Side-chain edits to an antibody Fv modelled against an ABC transporter domain-containing protein

The target was an ABC transporter domain-containing protein, of which the chain studied may represent a single domain. The site was a surface assembled from helices, strands and loops, with charged, polar and hydrophobic residues side by side. Every structure and binding outcome below came from computation, and nothing was measured.

Target sequence: MSNLIEVDNVHYSINENNLIRGVSFGLKENEICHIQGVNGSGKTSLLKIILGIVEPTKGEVHRKDNLKIQFNGHKLPFKGFLTLLQNLKLVLSEDELIDAQKVLEELDLHEKLNLRFSNLSFGQQKKSFFASKLVIKNTQVFVLDEPFVGLDDSTTKFFQEKLQERANDGAAIIITSHIPISMPAKTINI

Starting Fv: VH: DVQLVESGGGLVQPGGSRKLSCAASGFTFHAYDMHWVRQAPEKGLEWVAYIDDFGIIIYYADTVKGRFTISRDNPKNTLFLQMTSLRSEDTAMYYCARAQYGDFYQQWYMDVWGAGTTVTVSS VL: DIQLTQSPASLAVSLGQRVTISCRASESLTSDGYSFLQWYQQKPGQPPKLLIYAASNLHSGVPARFSGSGSGTDFSLNIHPVEEDDIAMYFCQQSYDGLSTFGGGTKLEIK

Binder residues carry the prefix H: for the heavy chain or L: for the light chain, and target residues carry none. Numbering runs sequentially along each chain and follows no antibody scheme. In the starting complex, the heavy chain lay over the region around Lys48, Phe71 and Lys75, and the light chain lay near Phe81 and the stretch from Arg116 to Phe122. Each candidate was made from, and compared with, the best design up to that point, called the template.

The model estimated that editing H:Tyr59 to Phe, in CDR-H2, boosted binding. The tyrosine had only grazed Leu76, Pro77 and Phe78, whereas the phenylalanine rested against Pro77. The framework residue H:Asn74 also came into contact with Ile53. Removing the hydroxyl plausibly let the ring settle against the nonpolar proline. This candidate became the template.

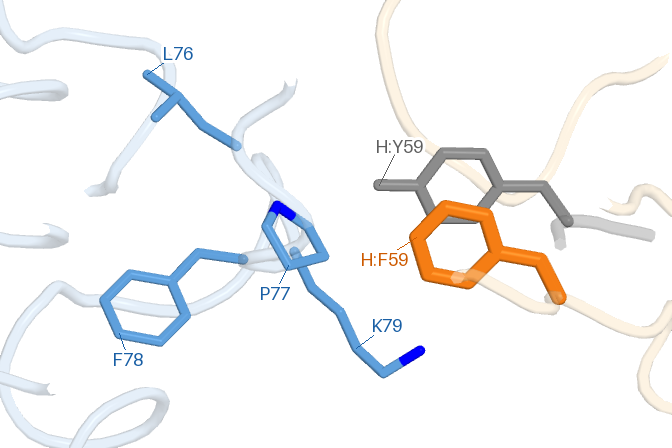
The H:Tyr59 to Phe edit is shown near Leu76, Pro77, Phe78 and Lys79, with the old side chain gray, the new one orange and target residues blue. These views use one predicted model apiece and draw its polar contacts as dashes; the discussion ignores those that don't recur across predictions.

Once L:Ser31 to Lys and L:Tyr34 to Gly were made in CDR-L1, the predicted interaction was strengthened. The lysine kept the hydrogen bond that serine had made to the Ser118 backbone, and position 34 had no lasting contact in either form. In the heavy chain, H:Asp33 settled against Lys75, H:Ile57 reached Leu76, and H:Tyr105 bonded to the Leu76 backbone, while H:Phe59 left Pro77 and H:Phe104 left Phe122. Contacts at the edited positions did not explain the gain. Both edits were carried forward.

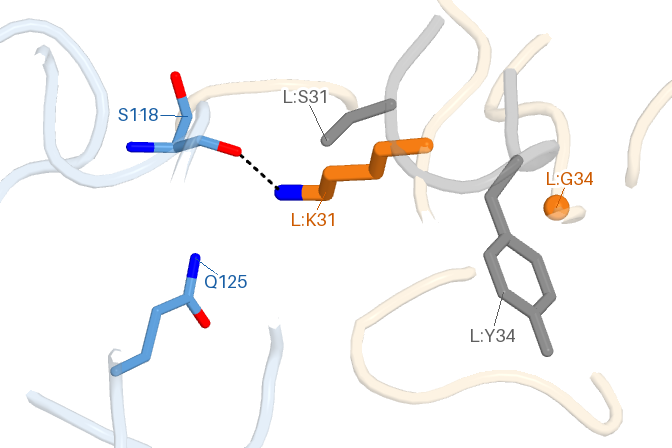
The L:Ser31 to Lys and L:Tyr34 to Gly edits are shown with Ser118 and Gln125.

Relative to the template, a candidate with L:Asp32 to Leu and L:Asp97 to Arg was predicted to bind far worse. In CDR-L1, the leucine lost the aspartate's contact with Ser121. In CDR-L3, the arginine still touched Phe81, but gave up backbone hydrogen bonds with Gly80 and Phe81 and placed a positive charge near Arg116. L:Tyr96 also parted from Ser118 and Asn119. Charge repulsion and the loss of a polar side chain beside Ser121 may both have contributed. Neither edit was kept.

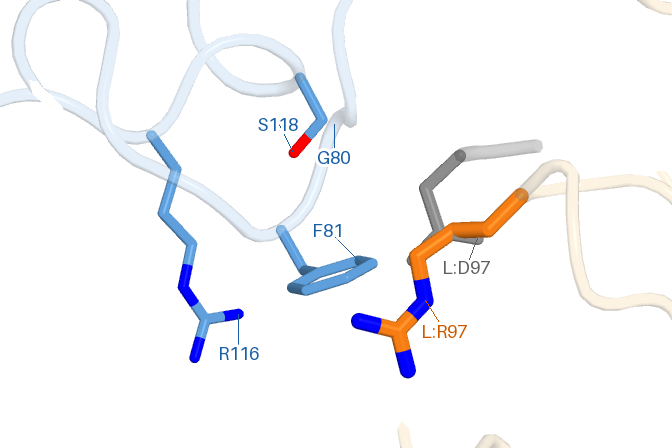
The L:Asp97 to Arg edit is shown with Gly80, Phe81, Arg116 and Ser118.

The computed outcome of H:Tyr50 to Leu with H:Asp53 to Arg, both in CDR-H2, was a severely destabilized complex. The tyrosine had been marginal to the interface near Lys75, but the aspartate had formed salt bridges with Lys48 and Lys75. The candidate could not be placed reliably on the target, so its contacts were unknown. A positive side chain between these lysines would be expected to repel them, although a role for the leucine could not be excluded. The template was retained.

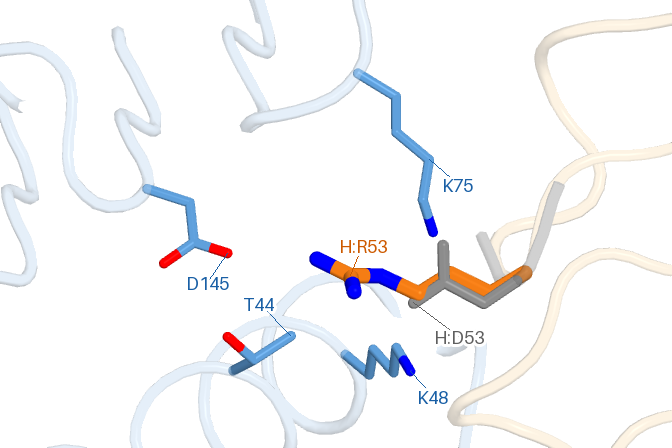
The H:Asp53 to Arg edit, with the variant laid onto the earlier design's pose, is shown with Thr44, Lys48, Lys75 and Asp145.

The binder carrying L:Asp32 to Glu and L:Tyr96 to Phe was predicted to bind the target better. The glutamate kept the contact with Ser121 and added a hydrogen bond to the Phe122 backbone, perhaps helped by its extra methylene. In CDR-L3, the phenylalanine stayed against Ser118 but lacked the tyrosine's hydrogen bond to Asn119. Nearby, L:Lys31 gained a bond to the Leu120 backbone and a contact with Ser121, and H:Phe59 returned to Pro77. A closer fit of CDR-L1 was a reasonable explanation, though neither edit was tested alone. The pair entered the template.

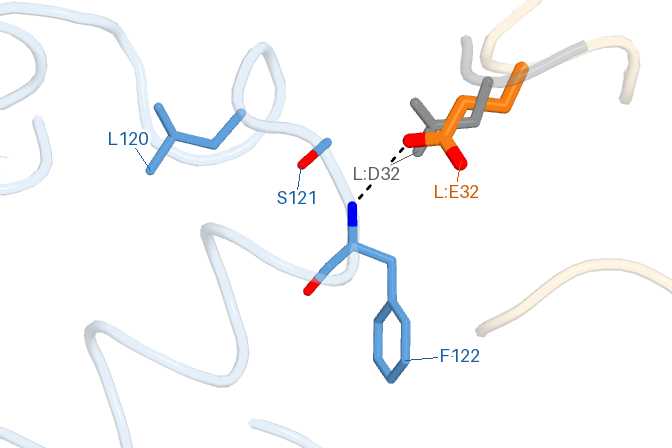
The L:Asp32 to Glu edit is shown with Leu120, Ser121 and Phe122.

For the variant with L:Ser35 to Asn and L:Asp97 to Thr, the prediction was stronger binding. Position 35, in CDR-L1, made no persistent contact before or after. The threonine gave up the aspartate's packing and backbone hydrogen bond with Gly80, and H:Tyr105 stopped resting against Leu76. The contacts thus offered no explanation for the improvement, but they indicated that the hold on Gly80 was dispensable. Both edits were adopted.

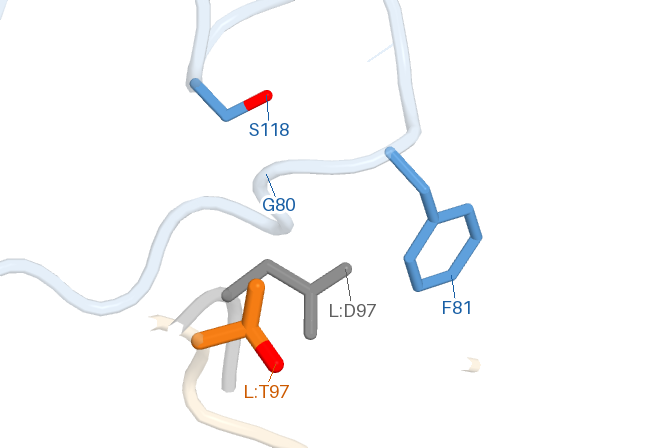
The L:Asp97 to Thr edit is shown with Gly80, Phe81 and Ser118.

The model estimated that L:Gly34 to Tyr with L:Thr97 to Asp, which restored the starting residues, left binding about the same. Where glycine and threonine had made no lasting contact, the tyrosine brushed Phe122 and the aspartate brushed Gly80, Phe81, Arg116 and Ser118. H:Tyr105 exchanged its backbone bond to His74 for packing against that residue, and left Phe122. This hinted that the earlier gains owed more to the partner edits, L:Lys31 and L:Asn35, although opposing effects could have cancelled here. The template stood.

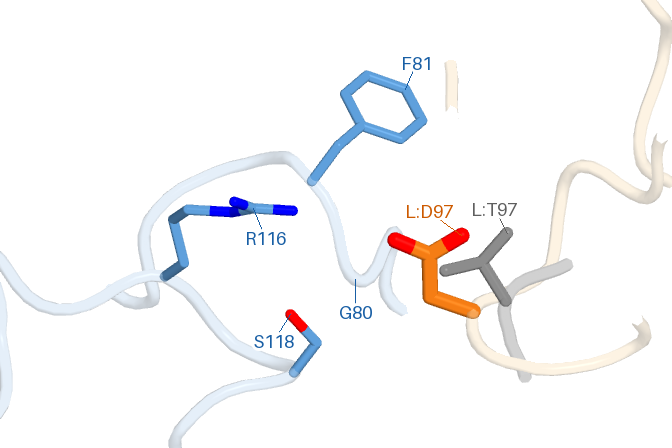
The L:Thr97 to Asp edit is shown with Gly80, Phe81, Arg116 and Ser118.

Once H:Phe54 to Asp and H:Gln106 to Met were made, the modelled interaction was greatly undermined. The CDR-H2 phenylalanine had nestled among Thr44, Lys48, Leu51, Ile53 and Phe71. The aspartate reached only Lys48 and Ile53, forming a salt bridge with the lysine, while H:His30 lost its packing and hydrogen bonds with Lys48. In CDR-H3, the methionine touched Lys75, whereas the glutamine had touched Phe122. The new ion pair was probably a poor exchange for an aromatic ring in a largely hydrophobic pocket, though the methionine may have added to the loss. Both edits were discarded.

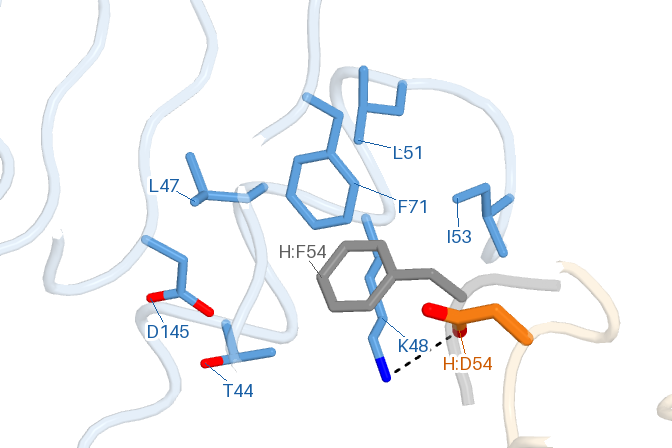
The H:Phe54 to Asp edit is shown with Thr44, Leu47, Lys48, Leu51, Ile53, Phe71 and Asp145.

Relative to the template, H:Thr28 to Val with L:Glu27 to Tyr was predicted to bind about equally well. In CDR-H1, valine firmed up a glancing contact with Ile14. In CDR-L1, tyrosine replaced a faint contact with Arg116 by a hydrogen bond to Asn119. Both changes looked chemically suitable, but these apparently peripheral contacts brought no net benefit, and the edits were not carried forward.

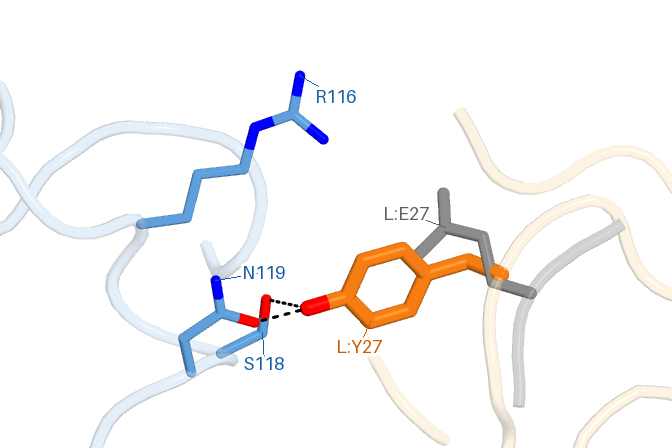
The L:Glu27 to Tyr edit is shown with Arg116, Ser118 and Asn119.

The predicted outcome of H:Asp53 to Ile with H:Phe104 to Ile was a much less stable complex. The aspartate had bridged Lys48 and Lys75, and the CDR-H3 phenylalanine had lain against Phe122. No dependable binding geometry emerged for the candidate. Isoleucine cannot pair with lysine, so the result, like that with arginine, was consistent with a need for negative charge at position 53. The loss of the aromatic ring could also have mattered. The template was unchanged.

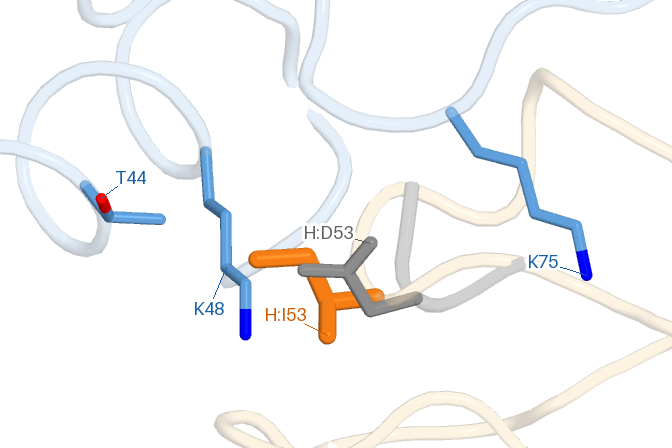
The H:Asp53 to Ile edit is shown with Thr44, Lys48 and Lys75.

The binder with L:Lys31 to Pro and L:Phe96 to Glu was expected to bind the target far worse. The lysine had bonded to the backbone of Ser118 and Leu120 and lain along Ser121 and Phe122. Proline kept none of these contacts, and L:Phe36 also lost Phe122. Position 96 only skimmed Ser118 in either form. Proline has no hydrogen bond donor and restricts the backbone, so it plausibly disturbed CDR-L1, although the glutamate's share was unresolved. The candidate was set aside.

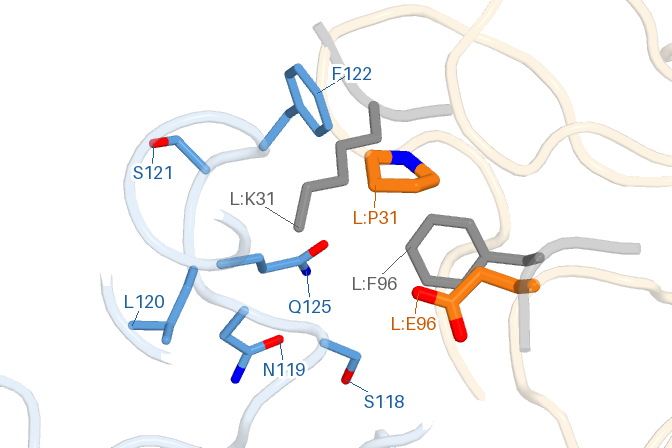
The L:Lys31 to Pro and L:Phe96 to Glu edits are shown with Ser118, Asn119, Leu120, Ser121, Phe122 and Gln125.

For the variant with H:Ile57 to Asn and L:Leu99 to Arg, the prediction was weaker binding. The CDR-H2 isoleucine had covered Lys75, Leu76 and Pro77, whereas asparagine kept Pro77 and bonded to the Lys75 backbone. In CDR-L3, arginine touched Phe81 as leucine had. Each edit put a polar group against a nonpolar surface, and the new hydrogen bond apparently did not compensate. Neither was retained.

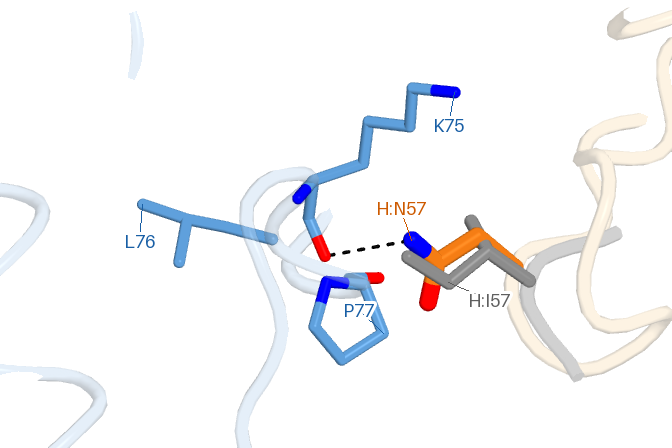
The H:Ile57 to Asn edit is shown with Lys75, Leu76 and Pro77.

The model estimated that H:Asp33 to Thr with L:Phe96 to Thr sharply diminished binding. The CDR-H1 aspartate had rested against Lys75 and formed a salt bridge with it. Threonine did neither, and H:Asp53 lost its own bridge to Lys75 as well. Position 96 lost its slight contact with Ser118, while H:Tyr105 and H:Gln106 moved against Leu76. The loss of acidic partners for Lys75 was a likely cause. However, both candidates lacking an aromatic residue at position 96 fared poorly, so that ring may also have mattered. The template was kept.

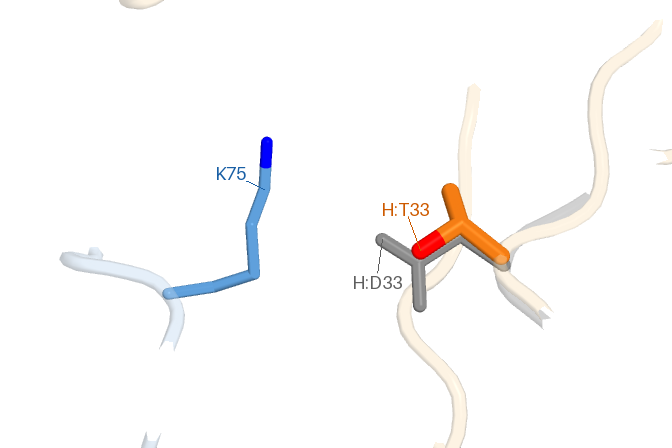
The H:Asp33 to Thr edit is shown with Lys75.

Once H:Asp53 to Glu and H:Gln106 to Tyr were made, the predicted interaction was preserved at about the template's level. Glutamate maintained the salt bridges with Lys48 and Lys75, which suggested that charge mattered more than length here. The tyrosine traded the glutamine's contact with Phe122 for a hydrogen bond to the Phe78 backbone, and L:Thr97 engaged Gly80. With no clear advantage, the edits were not adopted.

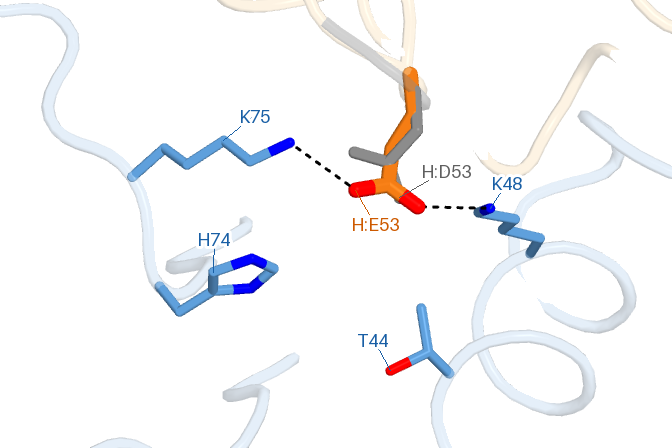
The H:Asp53 to Glu edit is shown with Thr44, Lys48, His74 and Lys75.

Relative to the template, H:Phe59 to Asn with L:Leu99 to Tyr was predicted to bind worse. Asparagine lost the ring's contact with Pro77, while tyrosine kept Phe81 and extended to Lys79. The loss of nonpolar surface at Pro77 may have outweighed that added reach, or position 99 may have suited leucine better than either larger residue tried. Neither edit was kept.

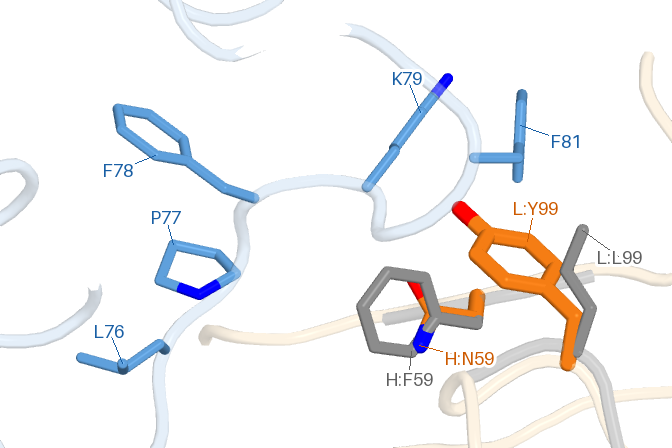
The L:Leu99 to Tyr and H:Phe59 to Asn edits are shown with Leu76, Pro77, Phe78, Lys79 and Phe81.

The best design overall differed from the start by H:Phe59, L:Lys31, L:Glu32, L:Gly34, L:Asn35, L:Phe96 and L:Thr97. It was predicted to bind far better than the starting Fv, and its interface was modelled with confidence.

Final Fv: VH: DVQLVESGGGLVQPGGSRKLSCAASGFTFHAYDMHWVRQAPEKGLEWVAYIDDFGIIIFYADTVKGRFTISRDNPKNTLFLQMTSLRSEDTAMYYCARAQYGDFYQQWYMDVWGAGTTVTVSS VL: DIQLTQSPASLAVSLGQRVTISCRASESLTKEGGNFLQWYQQKPGQPPKLLIYAASNLHSGVPARFSGSGSGTDFSLNIHPVEEDDIAMYFCQQSFTGLSTFGGGTKLEIK

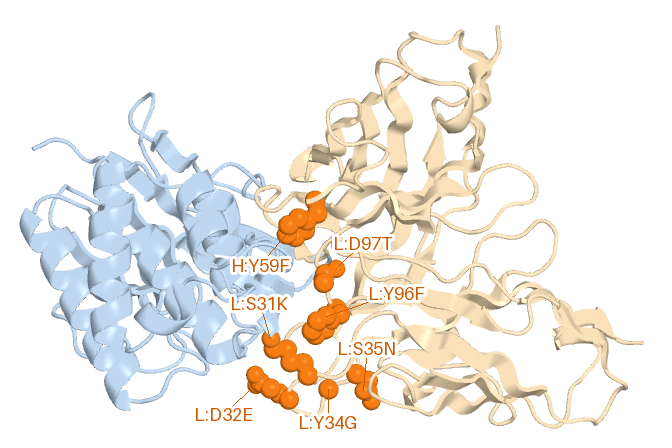
The whole final complex is shown with the target pale blue, the binder pale orange and side chains that differ from the start as orange spheres.

The predictions favored a heavy chain that met Lys48 and Lys75 with acids, namely H:Asp33 and either Asp or Glu at heavy position 53. Alongside these, they favored H:Phe54 in the pocket by Leu51, Ile53 and Phe71, and nonpolar H:Ile57 and H:Phe59 around Pro77. In the light chain, they favored the polar side chains of L:Lys31 and L:Glu32 along the segment from Ser118 to Phe122, with an aromatic residue at position 96 and L:Leu99 against Phe81. Because most edits came in pairs, these preferences were largely inferences. The predictions argued against removing or reversing the acidic charges, placing polar residues on the hydrophobic patches, introducing proline at light position 31, and bringing arginine close to Arg116.